Q: The target is the carrier domain of phthioceranic/hydroxyphthioceranic acid synthase from Mycobacterium bovis: DEWPARLRQLVAEQVSLILRRTVDPDRPLPEYGLDSLGALELRTRIETETGIRLAPKNVSATVRGLADHLYEQLAPDDAPAAALSSQ

The starting binder is a nanobody: EVQLQASGGGFVQPGGSLRLSCAASGATSNLNVAGWFRQAPGKEREFVSAILLAGFDLHYYADSVKGRFTISRDNSKNTVYLQMNSLRAEDTATYYCAWLRKLRYSGGLAYWGQGTQVTVSS

A model of the two together, with the target as the first chain:
């Protein structure tokens, strides 16, 4: 399952576009100076790429933490959603 | 409401190929993932493959089909495909597509197609 690594790569790429630098995936983004406008831009970019709407608190984490959050929202498990009654 | 039309099933010999299609109509904006599931007679429905519908190219395969099946999408047609190569008798099943809020059970929202039969036999 390569989803965690792919999501970390996605998040890192979007963060790098906003902050104009690479970041330590385990260092909180506000420590790099991510302000309210940058945070909104990051949330918007991530929603465009994944379909997942983020709360403001999600982007005050690390690259790894945000990617893990996205994985939890999207990841497969053993029990898919219940069948619809439309049949 | 979302309606799904699955097609492309058929009869094929082992080692052959089929391509399934699943076209969605209706309001799909709250759905993030499309996937394929299958059910053989007497067995529980099982996951086959899933793909993220947004811009990022992210997909997942069950171990039993990895390397043989390829999922893809054409968002301009609101359609998802499953290319099935190197088919085996154990791939025989009714294949269902689904469009989901998320793949995990806790997502809740899902729409299912009627299914298309795939039969692999010599």
């Amino acid at each position: 399952d390569e989803w965690p690594a792919r999501l970390r790569q996605l998040v890192a790429e979007q963060v790098s576009l906003i902050l104009r630098r690479t970041v330590d995936p385990d260092r909180p983004l506000p420590e790099y100076g991510l302000d309210s406008l940058g945070a909104l831009e990051l949330r918007t970019r991530i929603e465009t790429e994944t379909g997942i709407r983020l709360a403001p608190k999600n982007v005050s984490a690390t690259v790894r933490g945000l990617a893990d959050h996205l994985y939890e929202q999207l990841a497969p498990d053993d029990a898919p959603a219940a069948a619809l009654s439309s049949q | 409401e979302v309606q799904l039309q699955a097609s492309g099933g058929g009869f094929v010999q082992p080692g052959g190929s089929l391509r399934l299609s699943c076209a969605a109509s209706g309001a799909t904006s709250n759905l993030n993932v499309a996937g394929w599931f299958r059910q053989a007679p007497g067995k529980e429905r099982e996951f086959v493959s899933a793909i993220l519908l947004a811009g990022f190219d992210l997909h997942y395969y069950a171990d039993s089909v990895k390397g043989r099946f390829t999922i893809s999408r054409d968002n301009s047609k609101n359609t998802v495909y499953l290319q099935m190569n190197s088919l085996r008798a154990e791939d025989t099943a009714t294949y269902y597509c689904a469009w989901l809020r998320k793949l995990r059970y806790s997502g809740g929202l899902a729409y299912w197609g009627q299914g298309t039969q795939v039969t692999v036999s010599s």

With each chain numbered sequentially, not by an antibody scheme, how does this design sit on the target?

A: The prediction finds no reliable placement for it, so its residues have no definite partners. Every structure and every effect on binding described here is computed, not measured.

Q: What happens with N32Y in the binder's CDR1 and R104M in its CDR3?

A: The pair is predicted to weaken binding and is dropped. The mutant also lacks a settled position, leaving no contacts to explain the result.

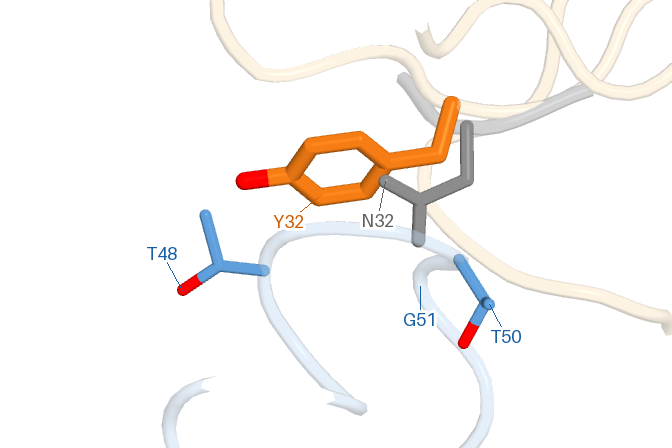
N32Y near target T48, T50 and G51, with the old binder laid onto the new pose; old side chains are gray, new ones orange and target residues blue. Throughout, dashed lines are the polar contacts of just the one model drawn; the text follows the consensus of the predictions, so the two can differ.

Q: And K102S with Y105D, both in CDR3?

A: Predicted binding hardly changes, so the starting design stays. The loop becomes more negative, but the binder's placement remains uncertain.

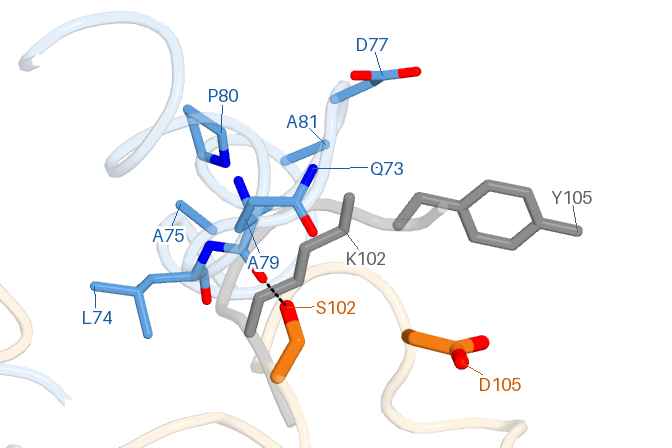
K102S and Y105D, with target Q73, L74, D77 and P80.

Q: What about Y105I and A110M in the same loop?

A: The modelled interface is about as good as before, and neither mutation is kept. Neither new hydrophobic side chain makes consistent contact with the target.

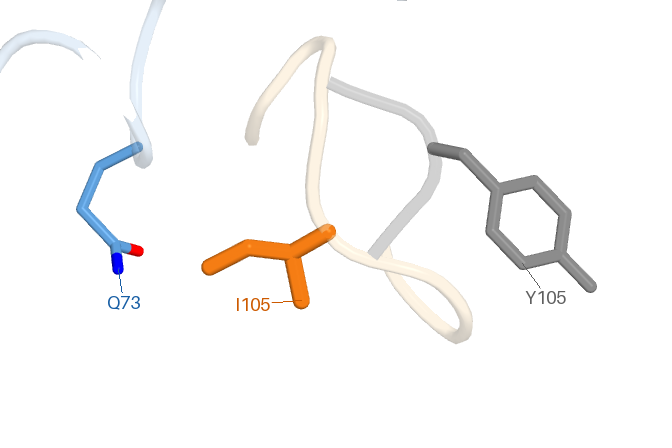
Y105I near target Q73, with the old binder laid onto the new pose.

Q: How does L52R in CDR2 fare with Y105V?

A: The modelled interface deteriorates, and the starting design remains the best design so far. With no dependable pose before or after, the cause is unclear.

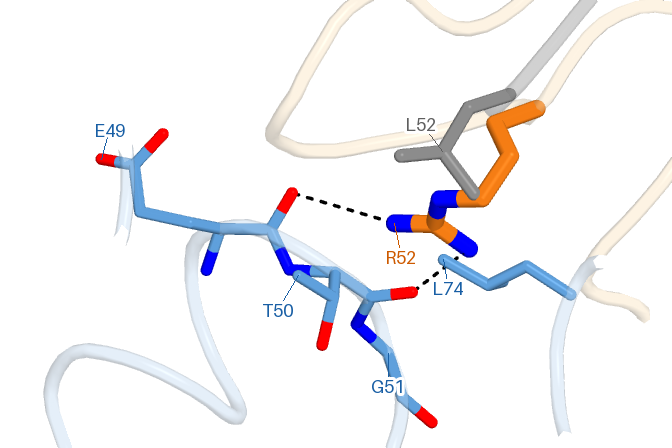
L52R, with target E49, T50, G51 and L74.

Q: What do L58M in CDR2 and L103T in CDR3 do?

A: Neither leucine has an assignable partner. Replacing them is predicted to strengthen binding greatly, and both mutations carry forward. The binder now has a defined pose, with its M58 against target W3, L7, Y71 and L74, while its T103 only grazes target Q73. Flexible, nonpolar methionine plausibly fits this hydrophobic patch formed by the target's helices, though its effect is not separated from that of L103T.

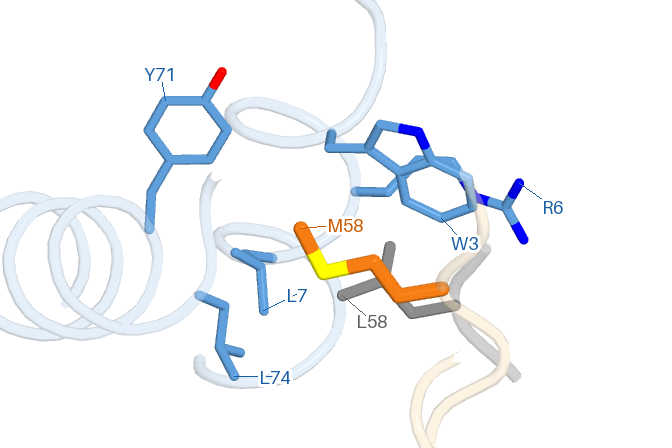
L58M, with target W3, R6, L7, Y71 and L74.

Q: From there, what about D57K in CDR2 and G107S in CDR3?

A: Binder D57 lightly touches target W3 and R6, and binder G107 brushes target A81. The modelled interface deteriorates sharply, so the pair is discarded. The mutant has no reliable pose. A lysine near target R6 may be repelled, or the loop may need glycine's flexibility.

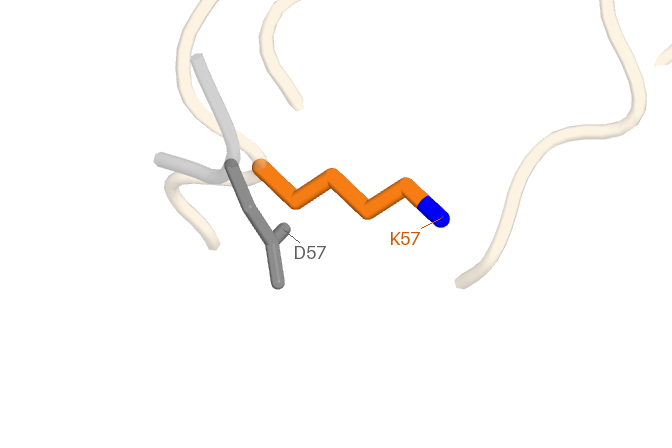
D57K, with the mutant laid onto the earlier design's pose.

Q: And V33W in CDR1 with Y105N?

A: Neither old residue has a steady partner. This mutant is predicted to strengthen binding and becomes the best design so far. Binder W33 just reaches target L74, while N105 makes no lasting contact. The pose shifts: binder framework residue F37 trades target P80 for L84 and S85, and binder F47 meets target A81. Binder M58 loses target L7, and binder R101 loses its hydrogen bond to the backbone of target G51. The benefit may come from this resettling more than from either side chain directly.

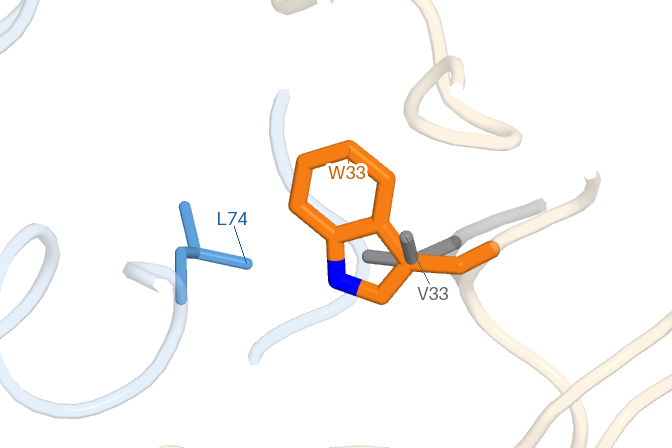
V33W beside target L74.

Q: What follows from L31S in CDR1 and L100F in CDR3?

A: Binder L31 has no regular contact, and L100 skims target L84. Predicted binding stays about level, and the mutations are left behind. S31 remains uninvolved, while F100 rests on target P80. In a shifted pose, binder W33 and K102 gain contacts as F37 and F47 lose some, so gains and losses may cancel.

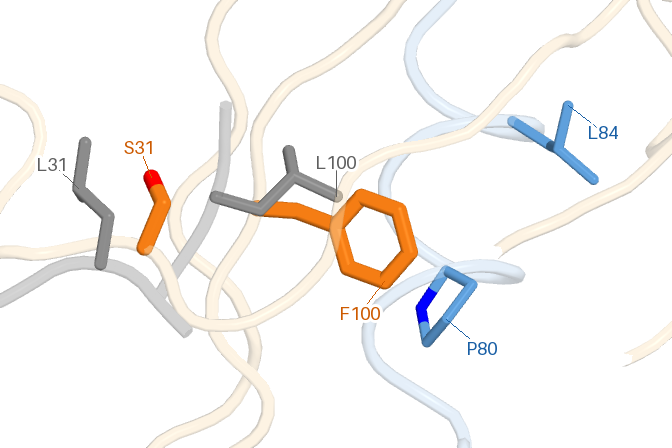
L100F and L31S, with target P80 and L84.

Q: What about A54N and F56I in CDR2?

A: Binder A54 lies against target T50. Binder F56 nestles among target W3, R6, L7, L10 and E49, and its backbone hydrogen-bonds to E49. The mutations are predicted to weaken binding severely and are rejected. No dependable pose remains. Branched isoleucine probably cannot fill the space of the flat aromatic ring, although asparagine might also crowd target T50.

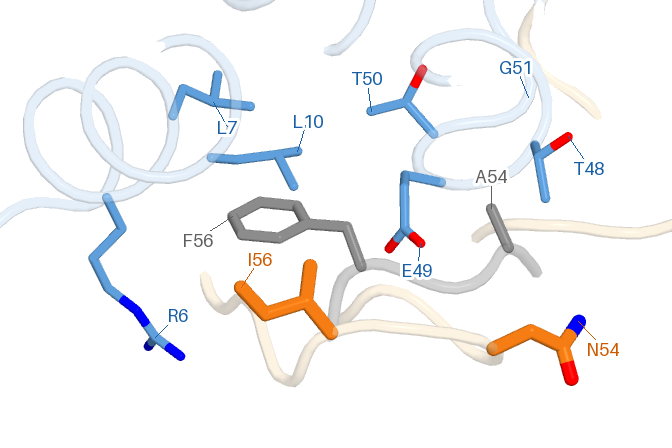
F56I and A54N, with target R6, L7, L10, E49 and T50.

Q: How do D57E and K102Y compare with the best design so far?

A: Binder D57 grazes target W3, and binder K102 leans on target A83. The modelled interface deteriorates, so neither mutation stays. E57 still grazes W3, and Y102 spreads over target P76, A79 and A83. However, binder F37, F47 and Y60 lose their packing with target S85, L84 and P76, respectively. The tyrosine's extra contact may come at the framework's expense.

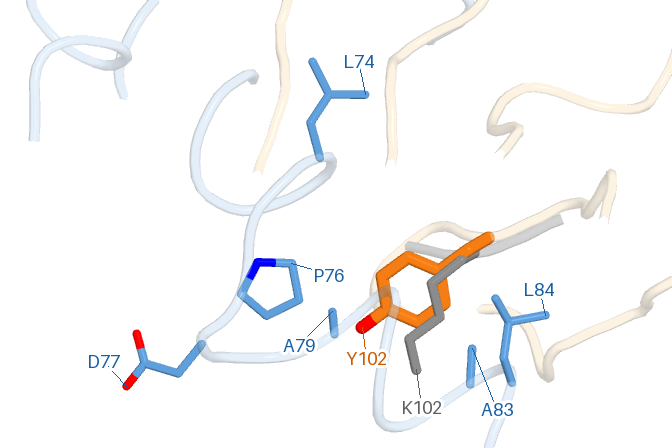
K102Y, with target P76, A79, A83 and L84.

Q: And F56R with D57S?

A: Binder F56 occupies the patch around target W3, L7 and L10, with D57 at its edge by W3. A large loss of binding is predicted, and the mutant is set aside. Its placement becomes uncertain. Burying arginine's charge in a mostly nonpolar site beside target R6 is probably costly. This agrees with the F56I mutant, though neither isolates position 56.

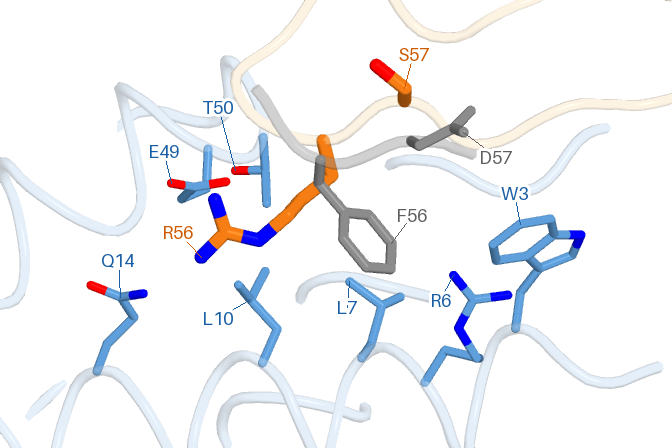
F56R and D57S near target W3, R6, L7, L10 and E49, with the mutant laid onto the earlier design's pose.

Q: What do M58R and H59Q do, further along CDR2?

A: Binder M58 sits against target W3, Y71 and L74, while binder H59 contacts W3 and hydrogen-bonds to it through its own backbone. The modelled interface deteriorates badly, and both old residues stay. The mutant finds no settled position. The likeliest reason is a charge entering the hydrophobic patch, but losing the histidine ring could contribute.

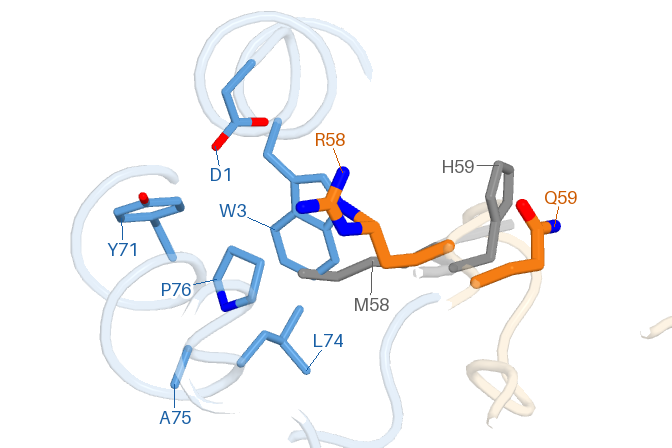
M58R and H59Q, with target W3, Y71, L74 and P76.

Q: What about G55Y and H59L in that loop?

A: Binder G55 forms backbone-to-backbone hydrogen bonds with target T48 and E49, and binder H59 rests on target W3. This pair is predicted to weaken binding greatly and is not adopted. There is no trustworthy pose to inspect. A bulky ring at 55 might disturb the backbone pairing, or leucine might suit W3 less well than histidine does.

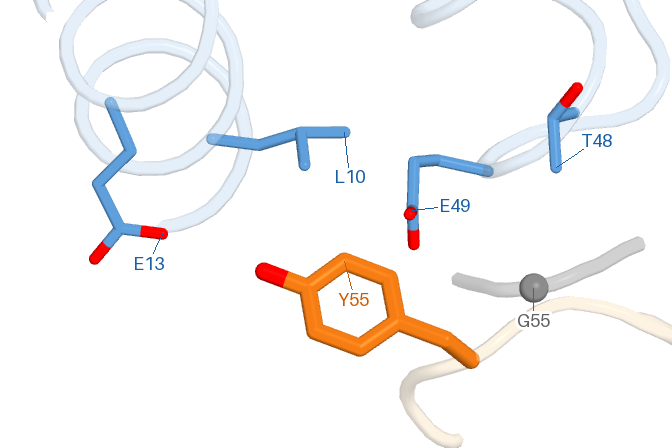
G55Y, with target L10, E13, T48 and E49.

Q: And G55N with T103V?

A: Binder G55 has those backbone bonds to target T48 and E49, and binder T103 only brushes target Q73. The modelled interface improves, making this the best design so far. N55 keeps the backbone bond with E49 and also packs against it. V103 lies on target P76 and pairs its backbone with that of target D77. As the pose shifts, binder W33 settles onto target L74 and binder Y61 engages target S85 and Q87, while binder F37 and F47 give up some packing. Exchanging threonine's hydroxyl for a methyl plausibly suits the proline ring, but either mutation could be responsible.

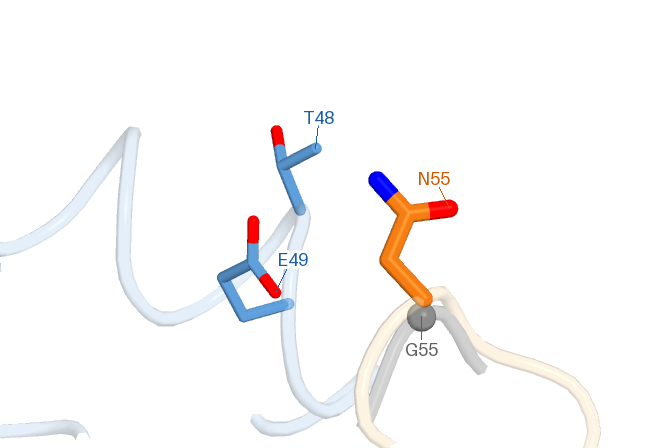
G55N beside target T48 and E49.

Q: What happens with K102R and V103T?

A: Binder K102 now packs against target D77, forms a salt bridge with it and hydrogen-bonds to the backbone of target E72. Binder V103 holds target P76 and D77. The mutations are predicted to weaken binding and are dropped. R102 only rests on P76, and T103 has no steady partner. The pose moves, costing binder W33, F47 and Y61 contacts. This fits a preference for valine over threonine at 103, though arginine's failure to keep the salt bridge may matter as much.

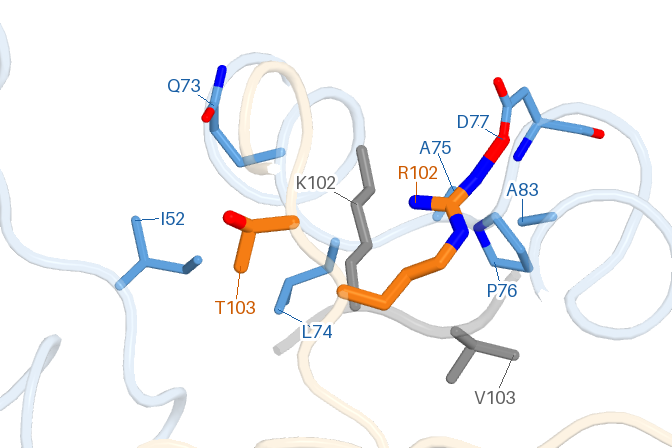
K102R and V103T, with target Q73, L74, P76 and D77.

Q: How about W33F and N105L?

A: Binder W33 lies against target L74, and binder N105 lightly touches target A79 and A81. The modelled interface is essentially unchanged in quality, so the best design so far stands. F33 keeps the L74 contact, suggesting that a smaller ring can serve. L105 packs against target A79 and L84, and its backbone hydrogen-bonds to target D78. Binder Y60 and S106 also gain contacts, perhaps offset by those that binder L52 and K66 lose.

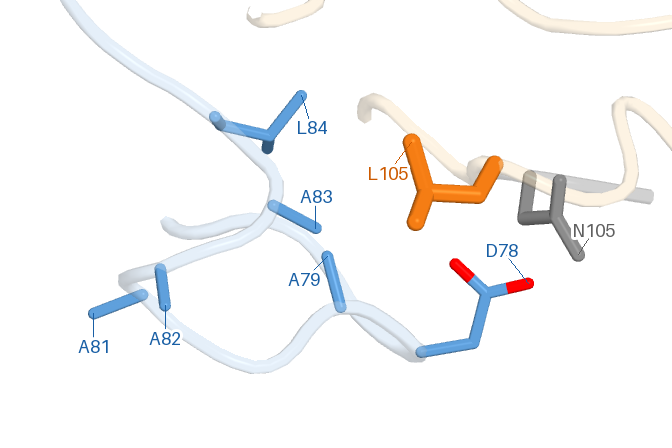
N105L, with target D78, A79, A81 and L84.

Q: Which design is best overall?

A: The one carrying V33W, G55N, L58M, L103V (by way of threonine) and Y105N: EVQLQASGGGFVQPGGSLRLSCAASGATSNLNWAGWFRQAPGKEREFVSAILLANFDMHYYADSVKGRFTISRDNSKNTVYLQMNSLRAEDTATYYCAWLRKVRNSGGLAYWGQGTQVTVSS

It has a confidently modelled interface and is predicted to bind far better than the starting design.

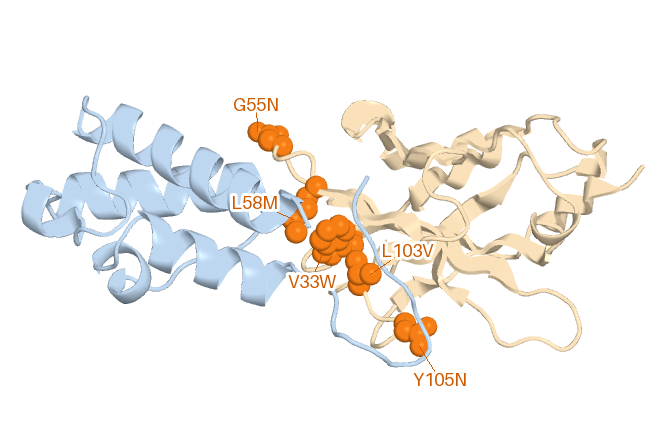
The final complex, with the target pale blue, the binder pale orange and side chains that differ from the start as orange spheres.

Q: What does this target want from a binder?

A: The predictions favor a hydrophobic CDR2 against the target's helices: an aromatic F56 on target W3, R6, L7 and L10, and a flexible, nonpolar M58 on target W3, Y71 and L74. Around them, they favor binder H59 on target W3, a small A54 on target T50, and asparagine or glycine at 55 pairing with the backbone of target E49. Either tryptophan or phenylalanine at binder position 33 can cover target L74.

Along the target's C-terminal loop, they favor binder V103 on target P76, salt bridges from binder K102 and R104 to target D77, and support from the framework. There, aromatic F47, Y60 and Y61 and charged D63 and K66 meet target L84 through Q87.

They disfavor arginine at binder positions 56 and 58, and mutants that replace F56, D57 or H59, or disturb K102 once it is engaged, all fare worse. Because the mutations come in pairs, these preferences for single positions remain inferences.